# Minibinder substitutions against an LprI-like domain protein

The target was the lysozyme inhibitor LprI-like N-terminal domain-containing protein from Verrucomicrobiota.

Target sequence: MRISILSLLAGSLFLVSHSLHGQSQQEMNARSRQDLQKADMQLNAIYKRVVNRLPDEKAVELLRNAQRAWIQFRDAEAALYADAMRDGSAAPLLLYGRKTQLTRERIKHLQLHLEQYGGR

Starting binder sequence: SEEDREELKELFAKGKALFAKLQKMRKEGQPKKDIEAVAFQALATVVQYFQVSNNFGPPPPEAQALFAKILKTARKVLR

This is the structural model for those sequences.
């Protein structure tokens, strides 16, 4: 047996073993949450850049309305996707994963808008 | 991109291996917590696949069938 953690304390062998299985699921869920946080930061950055390139307040209002509607869609679609594992330990994995997927798609779409408005 | 296509192949192979391991562990009656860990990893692989595919179109029929089996089995194991 690889005993890297378990070699530390004999009395903690059983506790560490049980923690590793639970921590593995917790670690994967936490990583998926972190992936979403990173994607959200990138989305906010590209969104602000597009706002700054738009020609007038009407265009900004149209973008803001589109973004608000898109957020509602993203959250609803991710909830539907995660419902496959309702009340299970993997529901967060599906929820954050689908939100991240949709957010990365939106980033690409906003990058295209940025290129269309100025090439900066 | 070519890199994304290679990653999709690797994720499909990983999912296939994890599902085979999952089914073997269930047949052998291995501990529930060990089976749950492998089922969770198989689901994570499916999620990663769709994050990379990013609207490349639907997965090939083989991948669709595998992912449906992974989800169905994970529902039984993780609920």
């Amino acid at each position: 047996m690889r005993i890297s953690i378990l070699s530390l304390l004999a009395g903690s062998l059983f506790l560490v073993s049980h923690s590793l299985h639970g921590q593995s699921q917790q670690e994967m869920n936490a990583r998926s949450r972190q992936d979403l946080q990173k994607a959200d930061m990138q989305l906010n950055a590209i969104y602000k850049r597009v706002v700054n390139r738009l020609p007038d307040e009407k265009a900004v209002e149209l973008l803001r309305n589109a973004q608000r509607a898109w957020i509602q869609f993203r959250d609803a679609e991710a909830a539907l996707y995660a419902d496959a594992m309702r009340d299970g330990s993997a529901a967060p994995l599906l929820l954050y994963g689908r939100k991240t997927q949709l957010t990365r798609e939106r980033i690409k779409h906003l990058q295209l808008h940025l290129e269309q408005y100025g090439g900066r | 991109s070519e890199e994304d296509r290679e990653e999709l192949k690797e994720l499909f192979a990983k999912g296939k291996a994890l599902f085979a391991k999952l089914q073997k562990m269930r047949k052998e009656g291995q501990p529930k917590k060990d089976i749950e860990a492998v089922a969770f990893q198989a689901l994570a692989t499916v999620v990663q696949y769709f994050q990379v595919s990013n609207n490349f179109g639907p997965p090939p029929p083989e991948a669709q069938a595998l992912f449906a089996k992974i989800l169905k089995t994970a529902r039984k194991v993780l609920r």

All structures and effects on binding described here were computed, and none was measured in a laboratory.

## Trial 1: R75P

With R75P, the binder was predicted to bind far worse than the starting design, which served as the first template. In binder helix 3, Arg75 had hydrogen-bonded to the backbone of target Ala84, whereas the variant could not be placed reliably on the target. Proline cannot donate that bond and probably also distorted the helix. The substitution was dropped.

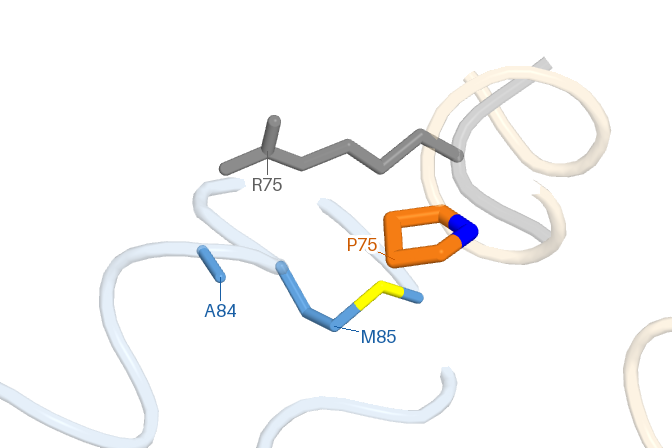
R75P is shown with target Ala84 and Met85, with the old side chain gray, the new one orange and target residues blue. Here and below, any dashes link polar atoms that lie close in one sampled model; only those that persist from model to model count as bonds in the text.

## Trial 2: F50T and N55K

Predicted binding was essentially unchanged by F50T and N55K, and the template was kept. Phe50 in binder helix 2 had rested against target Gln101, which the smaller threonine only grazed. Binder loop residue Asn55 had no steady partner, and lysine there just reached target Lys108. The aromatic ring therefore seemed dispensable in this background.

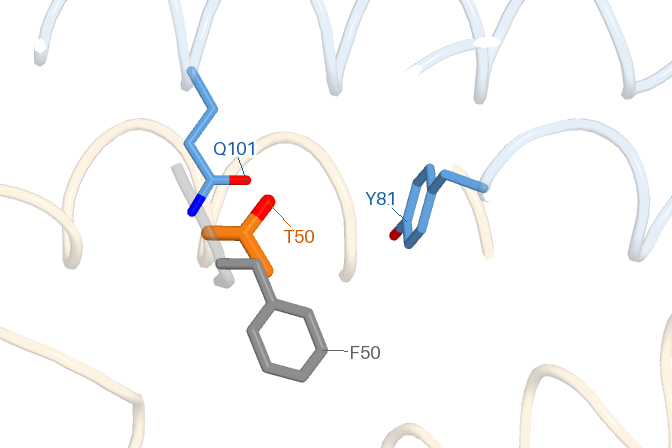
F50T is shown with target Tyr81 and Gln101.

## Trial 3: D34R and N54Y

The D34R and N54Y pair was expected to leave affinity about the same and was not adopted. Arg34 in binder helix 2 brushed target His21, where aspartate had made no lasting contact. In the binder loop, Tyr54 kept the asparagine's contact with target Glu105 and added target Arg104, without evident benefit.

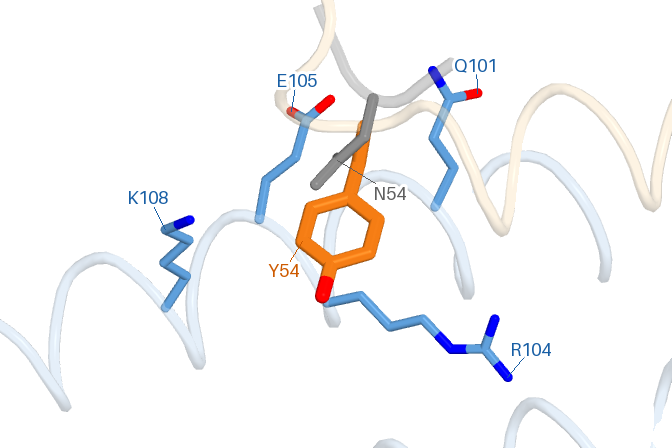
N54Y is shown with target Gln101, Arg104, Glu105 and Lys108.

## Trial 4: F40H and L78M

Together, F40H and L78M were predicted to diminish binding, so neither was retained. Phe40 in binder helix 2 had nestled among target Gln25, Met28, Ser89, Ala90 and Leu93, while Leu78 in helix 3 lay against target Met85. The variant had no dependable bound arrangement. The more polar histidine may have suited the partly hydrophobic Phe40 site poorly, although the substitutions were not separated.

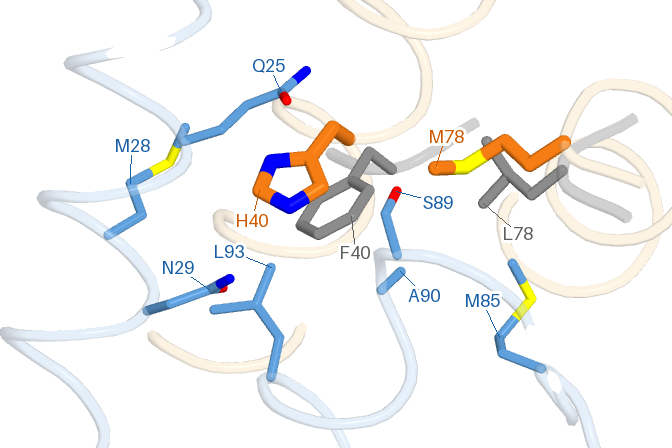
F40H and L78M are shown with target residues including Met28, Met85 and Leu93.

## Trial 5: L43M and L71V

Predicted binding was reduced by L43M with L71V, and the template stood. Leu43 in binder helix 2 had contacted target Met85, and Leu71 in helix 3 had contacted target Ala84. The variant's placement was too uncertain to assign new contacts. Valine's shorter reach and lower helix propensity, or methionine's flexibility at position 43, could have loosened this nonpolar packing.

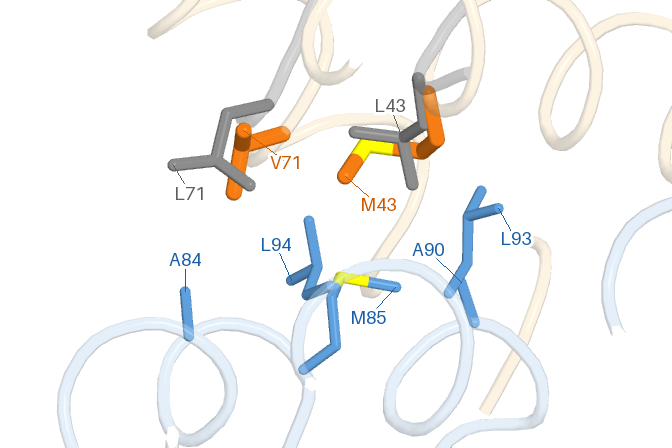
L43M and L71V are shown with target residues including Ala84, Met85 and Leu94.

## Trial 6: F40H and R75I

The variant carrying F40H and R75I was predicted to bind far worse and was discarded. No reliable complex emerged. Histidine again replaced the binder phenylalanine near target Met28 and Leu93, and isoleucine could not reproduce the hydrogen bond from binder Arg75 to the target Ala84 backbone. Disturbing both sites may explain the large loss.

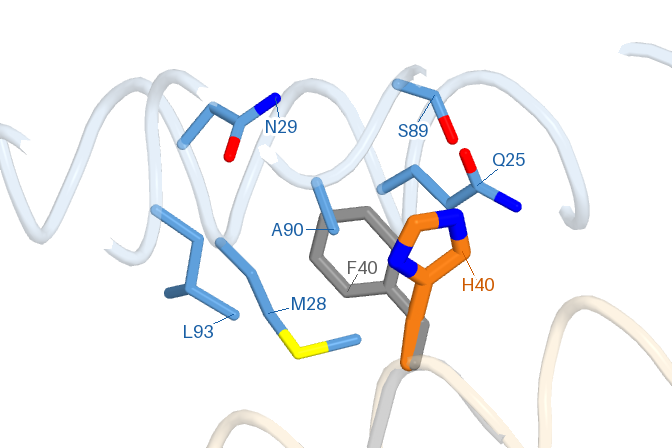
F40H is shown on the earlier design's pose, with target residues including Gln25, Met28 and Leu93.

## Trial 7: D34E and V47E

Combining D34E with V47E made little difference to predicted binding, and the template remained. Binder position 34 still had no steady partner. In binder helix 2, Val47 had sat against target Gly97, whereas Glu47 met target Tyr81 and hydrogen-bonded to it. Binder Gln51 gained a hydrogen bond to target Arg104, but binder Leu43 and Asn54 lost their respective contacts with target Met85 and Glu105. Gains and losses apparently balanced.

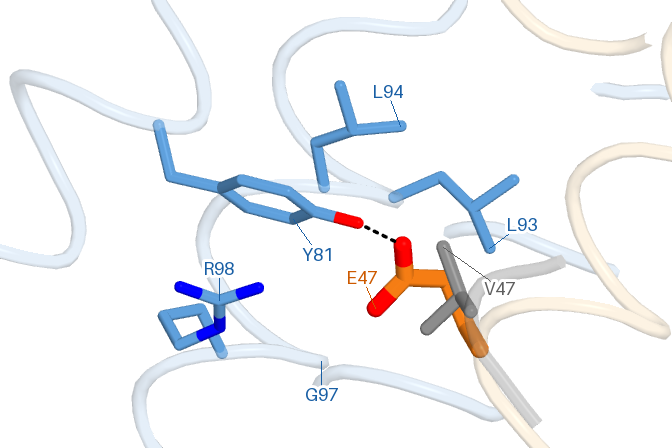
V47E is shown with target residues including Tyr81, Gly97 and Arg98.

## Trial 8: Q51I and L71Y

Q51I and L71Y together were expected to enhance affinity, and this variant became the template. Gln51 in binder helix 2 had only skimmed target Gly97, Thr100 and Arg104. Isoleucine settled against Thr100, and its backbone hydrogen-bonded to Arg104. At binder position 71, leucine's contact with target Ala84 gave way to a hydrogen bond between tyrosine and target Tyr81. Either substitution, or both, could have supplied the gain.

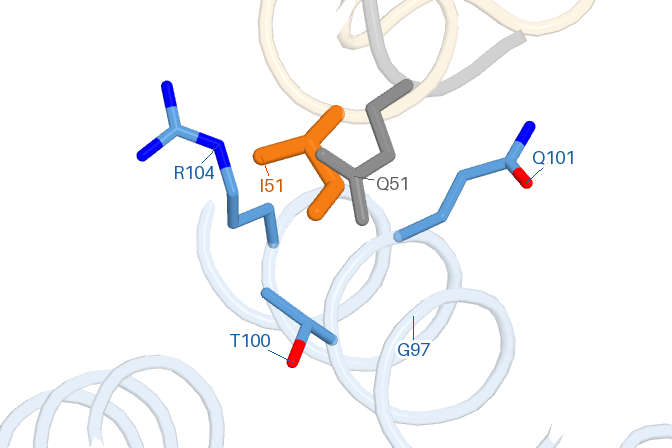
Q51I is shown with target Gly97, Thr100, Gln101 and Arg104.

## Trial 9: R75Y and L78M

With R75Y and L78M, predicted binding stayed level with the new template, and neither was carried forward. Binder Arg75 had lain against target Met85 in this template, and tyrosine covered both Met85 and neighboring Ala84. Binder Met78 preserved the leucine's Met85 contact, while binder Arg79 gained a hydrogen bond to the Ala84 backbone. Arginine thus appeared replaceable at position 75 when the local packing survived.

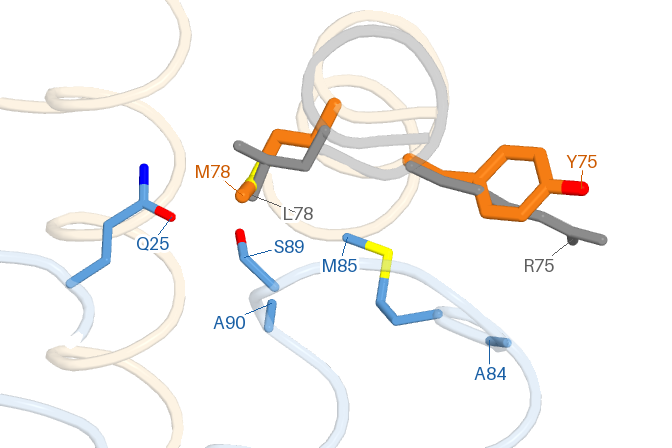
R75Y and L78M are shown with target residues including Ala84 and Met85.

## Trial 10: N54A and R79L

The N54A and R79L pair was predicted to boost binding greatly, and both entered the template. Binder loop residue Asn54 had touched target Arg104 and hydrogen-bonded to the backbone of target Glu105, whereas alanine lay against target Gln101. At the binder's C-terminus, Arg79 had made only glancing contact with target Arg86, Asp87 and Gly88, while leucine engaged target Met85.

Added nonpolar burial at Met85, removal of a positive charge near target Arg86 and a closer fit of the small alanine were all plausible contributors. Their shares could not be resolved.

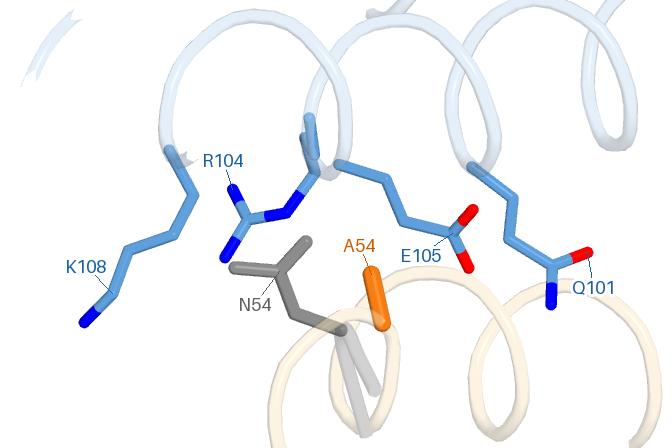
N54A is shown with target Gln101, Arg104, Glu105 and Lys108.

## Trial 11: Y71M

Predicted binding was improved by Y71M alone, which was carried forward. Binder Tyr71 had leaned on target Tyr81 and hydrogen-bonded to it. Methionine instead fitted against target Ala84, Met85 and Leu94. A flexible nonpolar chain reaching across this hydrophobic patch was apparently worth more than the tyrosine's interactions.

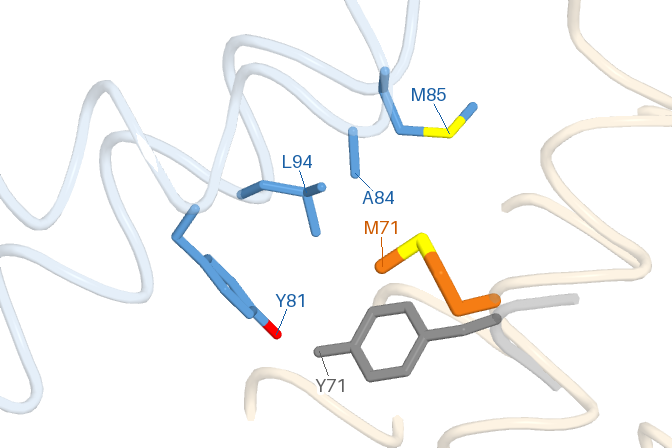
Y71M is shown with target Tyr81, Ala84, Met85 and Leu94.

## Trial 12: I51Y

I51Y was expected to reduce affinity sharply and was not kept. Binder Tyr51 retained the isoleucine's contact with target Thr100 and its backbone hydrogen bond to target Arg104. It added packing with target Asp35, Gln101 and Arg104 and a hydrogen bond to Asp35, while binder Met71 lost target Ala84. These contacts did not readily explain so large a loss, though the bulky ring may have shifted the binder's seating.

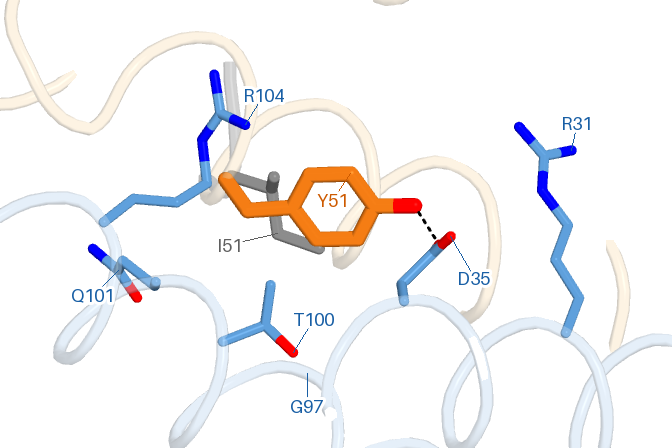
I51Y is shown with target residues including Asp35, Thr100, Gln101 and Arg104.

## Trial 13: K33H and F40M

The binder was predicted to bind worse with K33H and F40M, leaving the template in place. His33 in binder helix 2 scarcely reached target His21, and the lysine had had no steady partner. Binder Met40 kept the phenylalanine's contacts with target Gln25, Met28 and Ala90 but lost Ser89 and Leu93. Incomplete filling of this site was the likelier cause, although F40M was not tested alone.

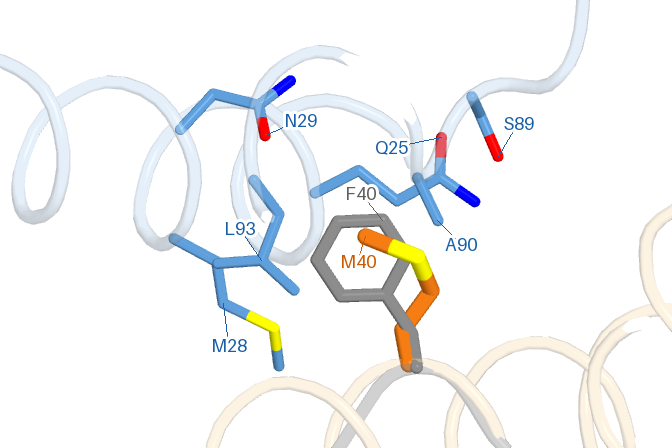
F40M is shown with target residues including Met28, Ser89, Ala90 and Leu93.

## Trial 14: Q48N and A54R

Predicted binding was greatly reduced by Q48N with A54R, and both were dropped. Position 48 in binder helix 2 made no stable target contact with either side chain. Binder Ala54 had touched target Gln101, whereas arginine lay against target Arg104, bringing positive charges together. Binder Phe50 and Met71 lost their respective contacts with target Gln101 and Ala84, and binder Ile51 lost its backbone bond to Arg104. Charge repulsion may have unsettled the wider interface.

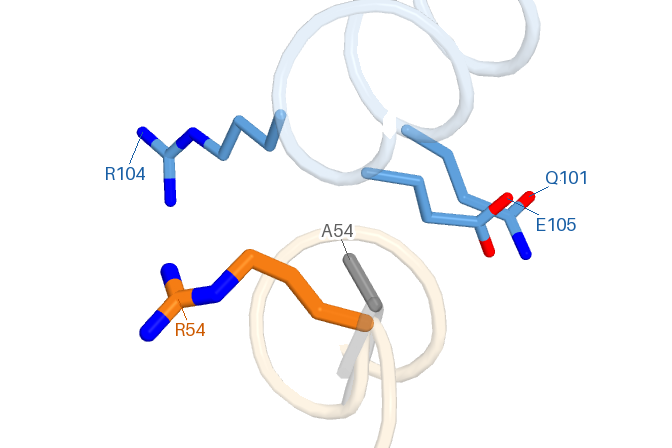
A54R is shown with target Gln101, Arg104 and Glu105.

## Trial 15: K33E and N55T

No appreciable change in affinity was expected from K33E and N55T, so the template was retained. Binder position 33 had no consistent partner with either charge. Binder Thr55 lay against target Lys108, as asparagine had, and added a hydrogen bond to it through its own backbone, apparently to little effect.

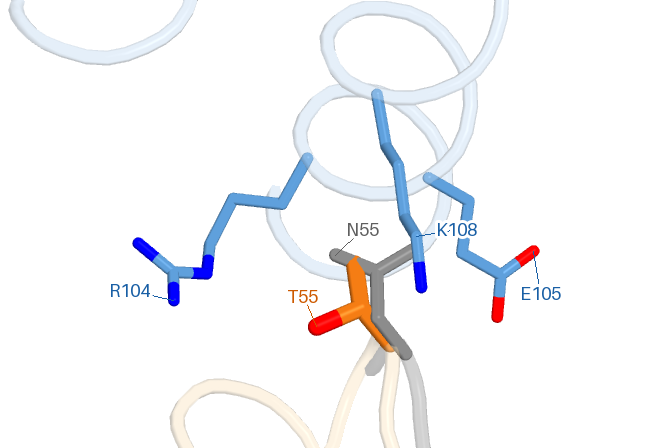
N55T is shown with target Arg104, Glu105 and Lys108.

## Trial 16: F40H and A54Q

F40H combined with A54Q was predicted to diminish binding severely and was not adopted. Binder His40 hydrogen-bonded to target Gln25 and Ser89 and still touched Met28 and Ala90, but lacked the phenylalanine's contact with Leu93. Binder Gln54 met target Arg104 and Glu105 instead of Gln101, and binder Ile51 exchanged its backbone bond to Arg104 for simple packing. Lost hydrophobic contact, a displaced loop or both may have outweighed the new polar bonds.

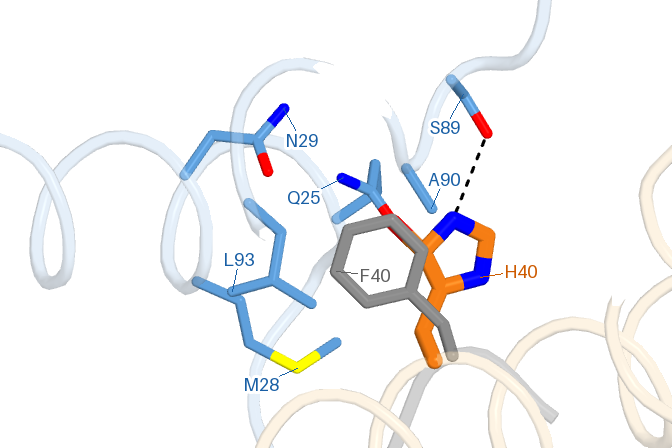
F40H is shown with target residues including Gln25, Met28, Ser89 and Leu93.

## Final design: Q51I, N54A, L71M and R79L

The best design was the template from trial 11, with position 71 having passed from leucine through tyrosine to methionine. It was predicted to bind far better than the starting design, and its interface was modelled with confidence.

Final binder sequence: SEEDREELKELFAKGKALFAKLQKMRKEGQPKKDIEAVAFQALATVVQYFIVSANFGPPPPEAQALFAKIMKTARKVLL

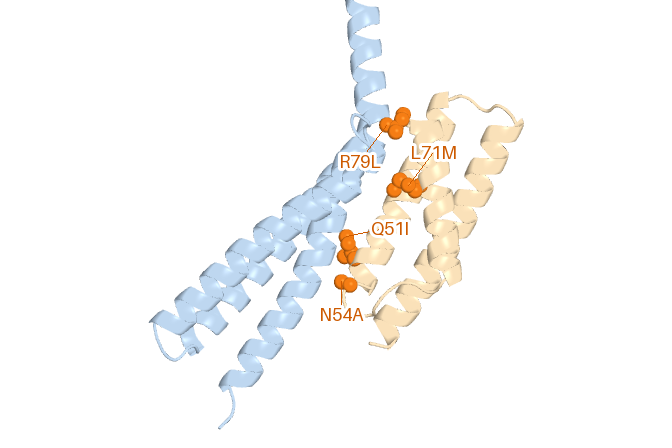
The whole final complex is shown with the target pale blue, the binder pale orange and the side chains that differ from the start as orange spheres.

The predictions favored nonpolar coverage of target Met85 and its surroundings, supplied by binder Leu43, Met71, Leu78 and Leu79. Methionine was preferred to tyrosine at position 71. Binder Arg75 also covered Met85 and hydrogen-bonded to the target Ala84 backbone, although tyrosine was tolerated there alongside L78M.

On binder helix 2, the favored residues were a hydrophobic aromatic Phe40 between target Met28 and Leu93, and an aliphatic Ile51 against target Thr100, with its backbone bonded to target Arg104. In the following loop, a small Ala54 beside target Gln101 was favored together with Leu79. Binder positions 33, 34, 47, 50 and 55 accepted at least some variation.

The predictions argued against proline at binder position 75 and tyrosine at 51. On the weaker evidence of paired substitutions, they also disfavored histidine or methionine at 40, arginine or glutamine at 54, isoleucine at 75, and L43M with L71V. Extra hydrogen bonds were no dependable substitute for well-fitted hydrophobic side chains.